# Substitutions in a minibinder against a PqqD family protein

Our target is a PqqD family protein from Actinomycetes.

Target sequence: MPLHRERGVDVTVNPDGWLVLRCGQTGEEHFYPPPFTVAWIALQRWGGNPHLATDEIAEMWQEDRSETFTAVEKWLDELRSAGLIRDDLS

Starting minibinder: NVDEIIKGLEKFLKKQLGEENFKKIERYVKSLKQMLKDYESVVKNNSLDSPKIRKKVKRMAEGISGMIMFIAYLTKLLKE

The two are predicted to dock like this:
């Protein structure tokens, strides 16, 4: 299921590589260290497909795919709960 | 020496990417340089017997590793 940034959410990467997602409705900012910036960019490159993004990340760092997917999905669940991303069919 | 390490990295990245693409990630390399300098300062100016200092050094090392990962990923993307 493709994932997309929610309407009104601003995405930036600051100079120290941190990912910043800002909710336009509340002004609340969410900060994630550079490995999550990599995950975010990979997700965008693969059209919101977390399986394909995970494959790229795990392959590049020679890490276990299953553990990488679990960490990515846990993070994506946090973003969903904060109203920062959505599924196309939700 | 941090300055020499960063000069070597910049030379390598310019060779891999060309000047135009290197400029797209230059700010992250500059940030990495500062992170390494801060790390060196903490290690040189503090006793590592302190659990608080060891925890700080570990967090700084994790941050440096994450930034290197990010720069490497961006370099990969810009080459292709």
């Amino acid at each position: 299921m493709p994932l997309h940034r929610e309407r009104g959410v601003d995405v930036t990467v600051n100079p120290d590589g941190w990912l910043v997602l800002r909710c336009g409705q509340t002004g609340e900012e969410h900060f994630y260290p550079p490995p999550f910036t990599v995950a975010w960019i990979a997700l965008q490159r693969w059209g919101g497909n977390p399986h394909l993004a995970t494959d790229e990340i795990a392959e590049m760092w020679q890490e276990d795919r299953s553990e990488t997917f679990t960490a990515v999905e846990k993070w994506l669940d946090e973003l969903r709960s904060a109203g920062l991303i959505r599924d196309d069919l939700s | 020496n941090v300055d020499e390490i960063i000069k070597g990295l910049e030379k390598f990245l310019k060779k891999q990417l060309g000047e135009e693409n290197f400029k797209k990630i230059e700010r992250y390399v500059k940030s990495l340089k500062q992170m390494l300098k801060d790390y060196e300062s903490v290690v040189k100016n503090n006793s590592l017997d302190s659990p608080k200092i060891r925890k700080k050094v570990k967090r700084m090392a994790e941050g440096i590793s994450g930034m290197i990962m990010f720069i490497a990923y961006l370099t990969k993307l810009l080459k292709e």

Every structure here is predicted, and every binding outcome is computed from those structures rather than measured.

## Tyr28 to His, Phe70 to Leu

We begin with two aromatic binder residues. Tyr28 lies against the target's Val13, Pro15 and Gly17, while Phe70 covers its Val13, Gly17, Pro34, Thr37 and Val38. Grafting His28 and Leu70 onto the starting design improves its predicted grip, and this mutant becomes the incumbent, the design we build on.

Leu70 keeps target Gly17, Thr37 and Val38. His28 hydrogen-bonds to the target backbone at Pro15, and binder Arg27 does so at Val13. Either substitution could be responsible.

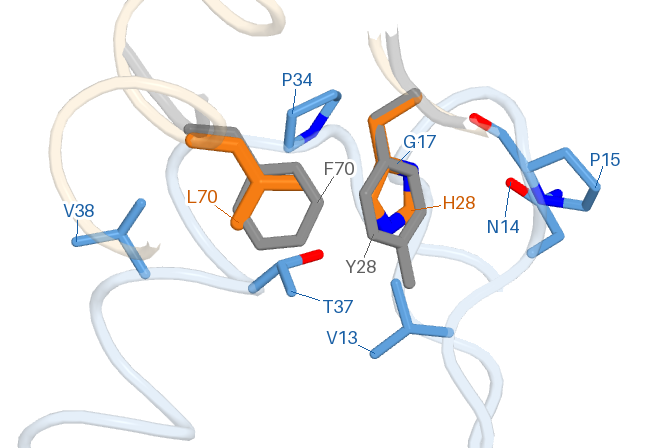
Phe70 to Leu and Tyr28 to His, with old side chains gray, new ones orange, and target residues, including Pro15, Thr37 and Val38, blue. These views use one predicted model apiece and draw its polar contacts as dashes; some don't hold up in repeat predictions, and the text doesn't count them.

## His28 to Ile, Met69 to Phe

His28 holds that backbone bond, and Met69 rests on target Pro35 and Trp61. As a result of these substitutions, predicted affinity is lost, so the incumbent stays.

Phe69 adds target Val38 and Met60, but Ile28 only grazes Pro15, and the bonds from binder positions 28 and 27 both disappear. The extra packing may not repay those losses.

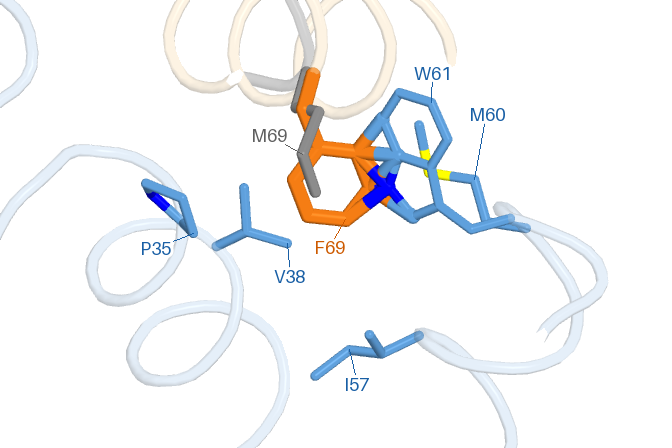
Met69 to Phe beside target Pro35, Val38, Met60 and Trp61.

## Ser31 to Asn, Tyr73 to Phe

Ser31 hydrogen-bonds to the backbone of target Pro15. Tyr73 nestles among the target's Val38, Ile41, Ala42, Glu56, Met60 and Trp61, and bonds to Glu56. Computed against the incumbent, the outcome is strongly negative for binding.

The mutant has no reliable placement on the target. Removing two bonding hydroxyls is a plausible cause, though we cannot separate their effects.

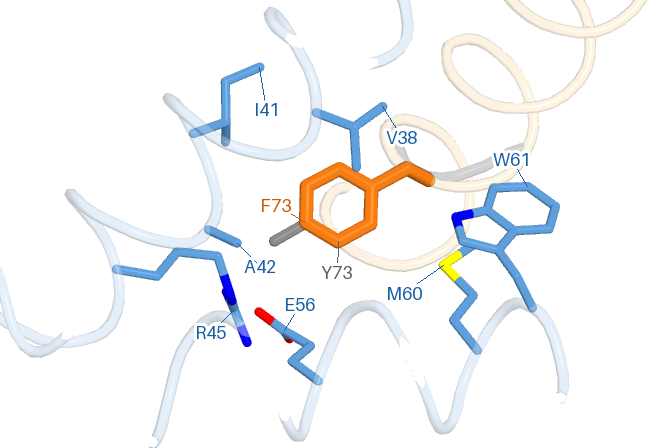
Tyr73 to Phe among target Val38, Ile41, Glu56 and Met60.

## Ser31 to Thr

Now we change only Ser31, the partner of target Pro15. Grafting threonine onto the incumbent leaves its modelled grip about the same, and serine stays.

Thr31 preserves the hydrogen bond and leans on target Pro15 and Asp16, while binder Met67 loses target Gly17. The site apparently tolerates an extra methyl group with the hydroxyl intact.

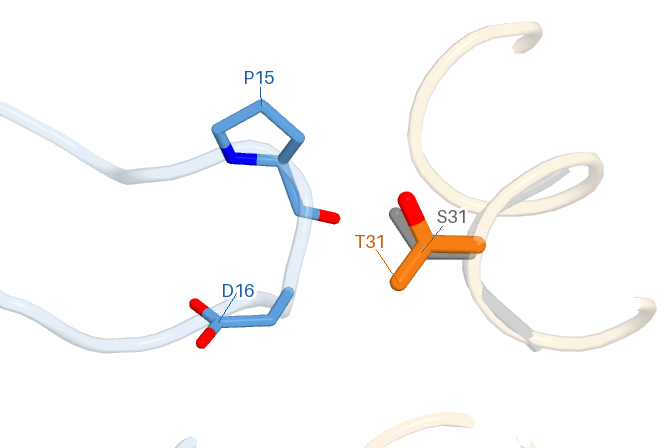
Ser31 to Thr beside target Pro15 and Asp16.

## Gly66 to Ile, Lys76 to Tyr

Gly66 just brushes target Pro34 and Pro35. Lys76 forms a salt bridge with target Glu56, touches Met60 and sits near the like-charged Arg45. With these substitutions, much predicted affinity is lost.

No dependable complex emerges. Isoleucine may crowd the prolines, and tyrosine cannot supply the charge for a salt bridge.

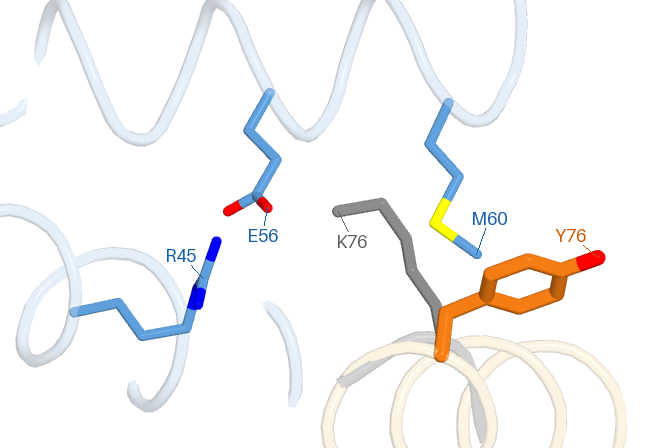
Lys76 to Tyr, laid onto the earlier design's pose, near target Arg45, Glu56 and Met60.

## Leu70 to Val, Leu77 to Met

Leu70 meets target Gly17, Thr37 and Val38, and Leu77 lies along target Arg45. We compute this pair against the incumbent, and the outcome is sharply negative.

Again the binding geometry is uncertain. Valine is shorter and less comfortable in a helix than leucine, which might matter, but Met77 could share the blame.

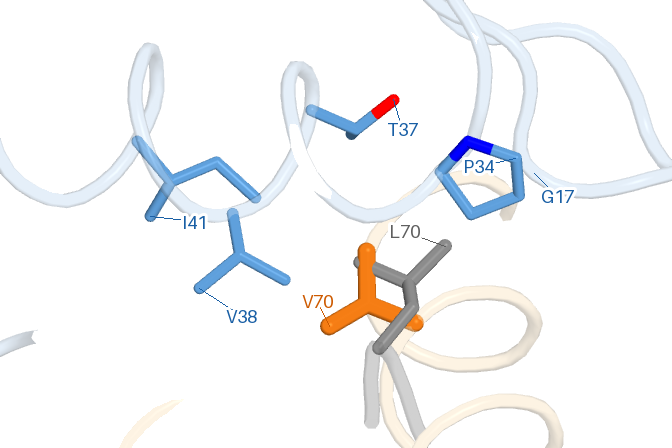
Leu70 to Val near target Gly17, Thr37 and Val38.

## Arg27 to Leu, His28 to Tyr, Ala72 to Thr

Arg27 and His28 both touch target Pro15 and bond to the target backbone, while Ala72 scarcely reaches target Met60. Grafting all three substitutions onto the incumbent improves its predicted grip, and we carry them forward.

Leu27 rests on target Pro15, Tyr28 spans Val13, Pro15 and Gly17, and Thr72 remains peripheral. Both backbone bonds are gone, so nonpolar packing around the proline may serve at least as well, though no single substitution can claim the gain.

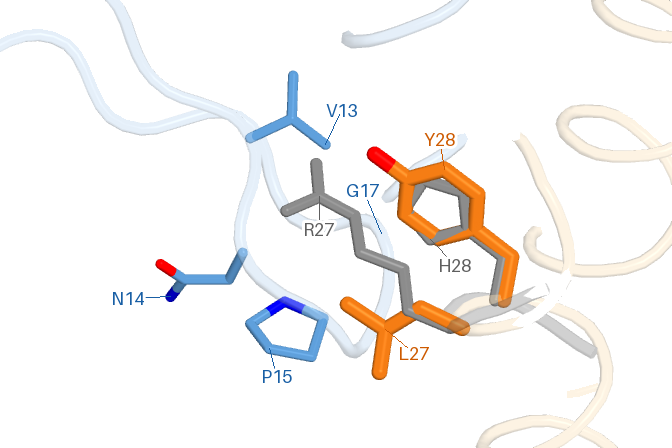
His28 to Tyr and Arg27 to Leu around target Val13, Pro15 and Gly17.

## Tyr73 to Ile, Leu77 to Ile, Glu80 to Asp

In this incumbent, Tyr73 lies against the target's helices and bonds to both Arg45 and Glu56. Binder Leu77 touches that arginine, and binder Glu80 pairs with its charge. As a result of the three substitutions, modelled affinity falls steeply.

Ile73 loses both hydrogen bonds and its packing with target Val38, Glu56 and Trp61. Ile77 still meets Arg45, Asp80 hardly does, and binder Met69, Leu70 and Lys76 all shed contacts. Losing tyrosine's reach and hydroxyl seems the likeliest cause.

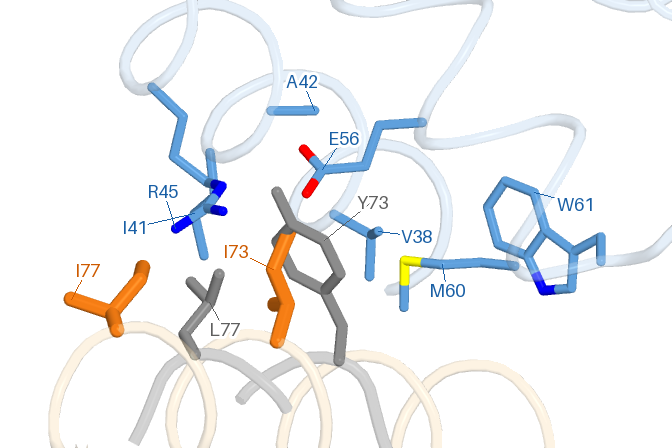
Tyr73 to Ile and Leu77 to Ile with target Val38, Arg45, Glu56 and Trp61.

## Leu70 to Met, Glu80 to Asp

Here we return to Leu70, on target Gly17, Thr37 and Val38, and to Glu80, paired with target Arg45. Computed against the incumbent, this mutant is strongly negative for binding.

Met70 keeps leucine's partners and adds target Pro34. However, Asp80 finds no steady partner, and binder Lys76 loses its bridge to target Glu56. That lost bridge, or methionine's greater flexibility, may outweigh the added contact.

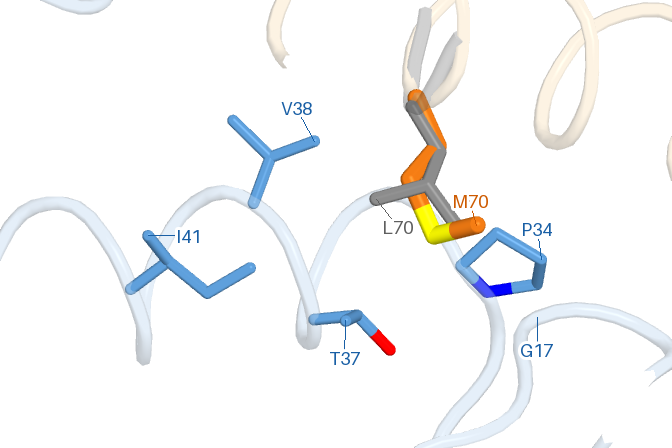
Leu70 to Met beside target Gly17, Pro34, Thr37 and Val38.

## Tyr28 to His

Next we isolate position 28, where tyrosine covers target Val13, Pro15 and Gly17. Grafting histidine onto the incumbent leaves its predicted grip essentially unchanged, so tyrosine remains.

His28 trades broader packing for a backbone bond to target Pro15, and binder Met67 picks up target Pro34. This even trade hints that the earlier gains owe more to Leu70, and to Leu27 or Thr72, than to position 28.

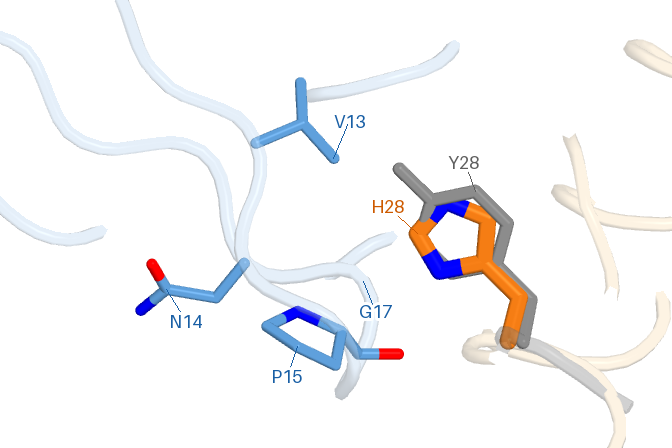
Tyr28 to His beside target Val13, Pro15 and Gly17.

## Lys76 to Arg, Leu77 to Phe, Glu80 to Arg

Lys76 bridges to target Glu56 and touches Met60, while Leu77 and Glu80 engage target Arg45. As a result of these substitutions, a great deal of predicted affinity is lost.

Arg76 keeps Met60 but, despite its charge, misses the salt bridge. Phe77 stays on Arg45, and Arg80 makes no lasting contact. The missing Glu56 bridge and extra positive charge near the target's arginine are both suspects.

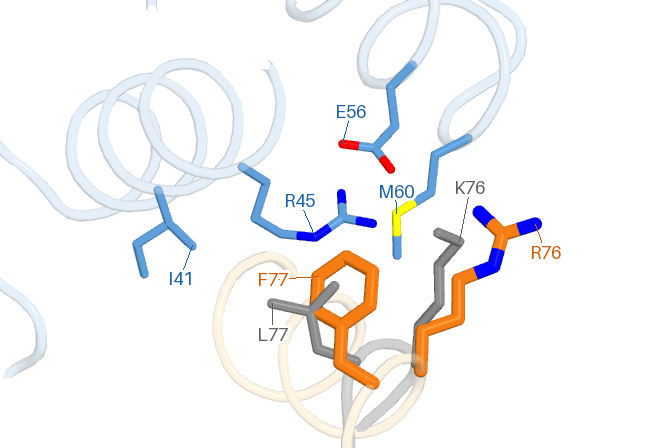
Lys76 to Arg and Leu77 to Phe near target Arg45, Glu56 and Met60.

## Met69 to Lys, Glu80 to Gln

Met69 sits against target Pro35 and Trp61, and Glu80 pairs with target Arg45. Set against the incumbent, the computed outcome is negative for binding.

Lys69 keeps Trp61 and gains a salt bridge to target Glu63, but leaves Pro35. Binder Leu70 gains target Pro34, while Tyr73 loses target Trp61 and Lys76 its bridge to target Glu56. The new charge pair seemingly cannot cover those costs.

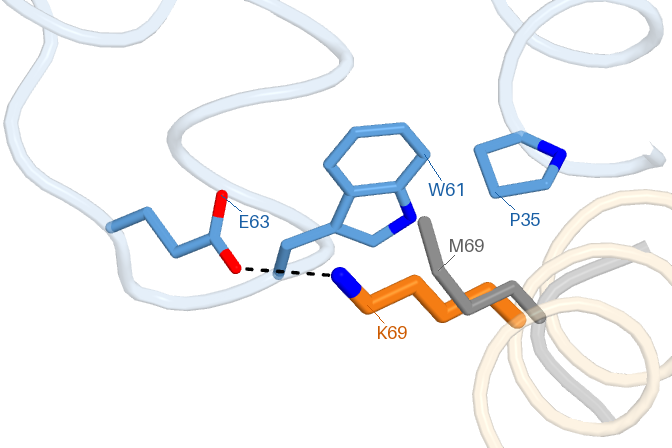
Met69 to Lys with target Pro35, Trp61 and Glu63.

## Met67 to Leu

Met67 lies against target Asp16 and Gly17. Grafting leucine onto the incumbent improves its expected grip, and this mutant takes over.

Leu67 touches only Asp16, and binder Tyr28 also loses target Gly17, so the contacts do not explain the gain. Perhaps the less flexible leucine steadies the binder's helix.

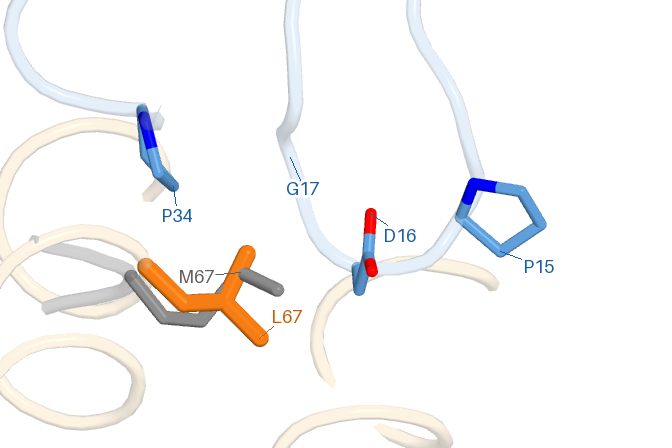
Met67 to Leu near target Asp16 and Gly17.

## Ser31 to Asn, Leu70 to Thr

Ser31 still bonds to target Pro15, and Leu70 still covers target Gly17, Thr37 and Val38. With this pair of substitutions, predicted affinity is lost by a wide margin.

We get no trustworthy pose to inspect. Threonine is probably too small and polar for leucine's place, but both mutants carrying Asn31 fare badly, so asparagine is suspect too.

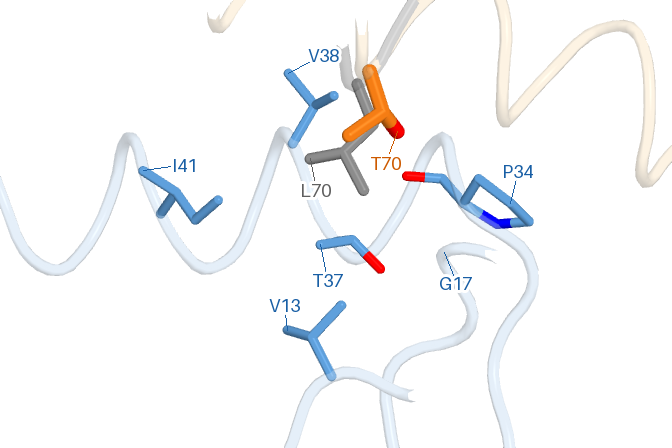
Leu70 to Thr among target Gly17, Thr37 and Val38.

## Glu80 to Gln

Glu80, at the binder's tip, pairs with target Arg45 but also lies near the like-charged target Glu56. Computed against the incumbent, glutamine is about flat for binding, and glutamate stays.

Gln80 only skims Arg45, and binder Lys76 is no longer close to that arginine. Lost attraction and relieved repulsion may cancel, suggesting that this salt bridge alone does not explain the earlier setbacks.

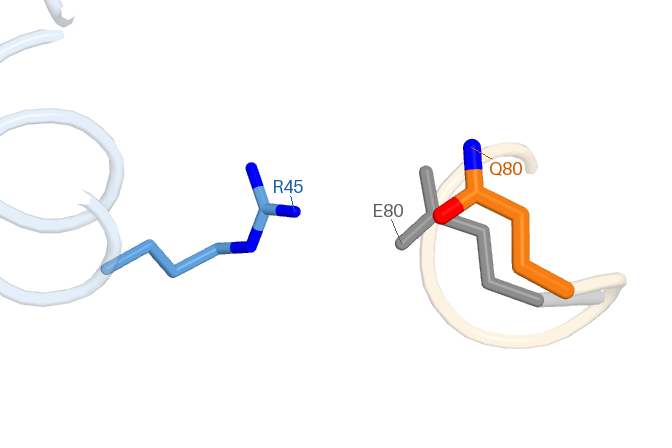
Glu80 to Gln beside target Arg45.

## Leu27 to Val

Leu27 rests on target Pro15. Grafting valine onto the incumbent leaves its predicted grip much as it is, and leucine is retained.

Val27 still reaches the proline, and binder Tyr28 regains target Gly17. A smaller nonpolar side chain appears sufficient here.

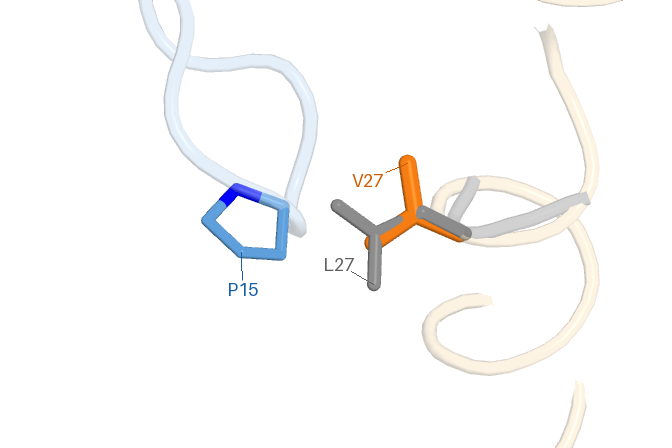
Leu27 to Val beside target Pro15.

## Arg27 to Leu, Met67 to Leu, Phe70 to Leu and Ala72 to Thr together

The best design carries these four net substitutions. Its interface is modelled with confidence, and it is predicted to bind far better than the start.

Its sequence: NVDEIIKGLEKFLKKQLGEENFKKIELYVKSLKQMLKDYESVVKNNSLDSPKIRKKVKRMAEGISGLIMLITYLTKLLKE

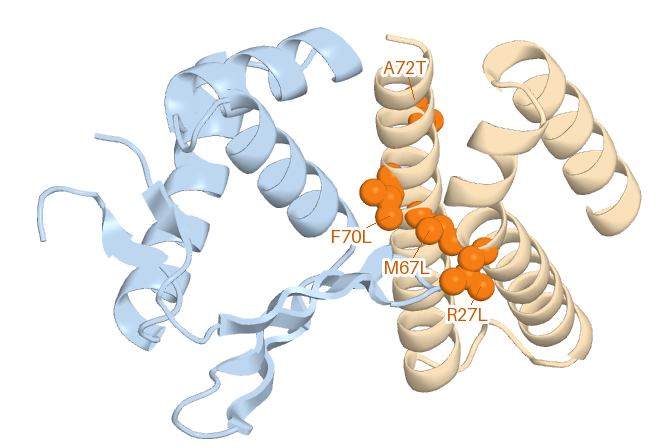
The whole final complex, target pale blue and binder pale orange, with side chains that differ from the start as orange spheres.

So what does this target want? Along its Val13 to Gly17 stretch, the predictions favor a binder with leucine or valine at 27, tyrosine or histidine at 28, a small hydroxyl side chain at 31, and leucine at 67, the only gain traced to a single substitution.

Against the target's helices, they favor binder Met69 on Pro35 and Trp61, Leu70 on Thr37 and Val38, and Tyr73 for both broad packing and hydrogen bonds. They also favor keeping Lys76 paired with target Glu56 and Leu77 along target Arg45, while the charge at binder position 80 looks optional.

They disfavor mutants that replace Tyr73 or Lys76, put valine, threonine or methionine at 70, or bring in Asn31 or a bulky residue at 66. Those warnings all come from combined substitutions, so each remains an inference.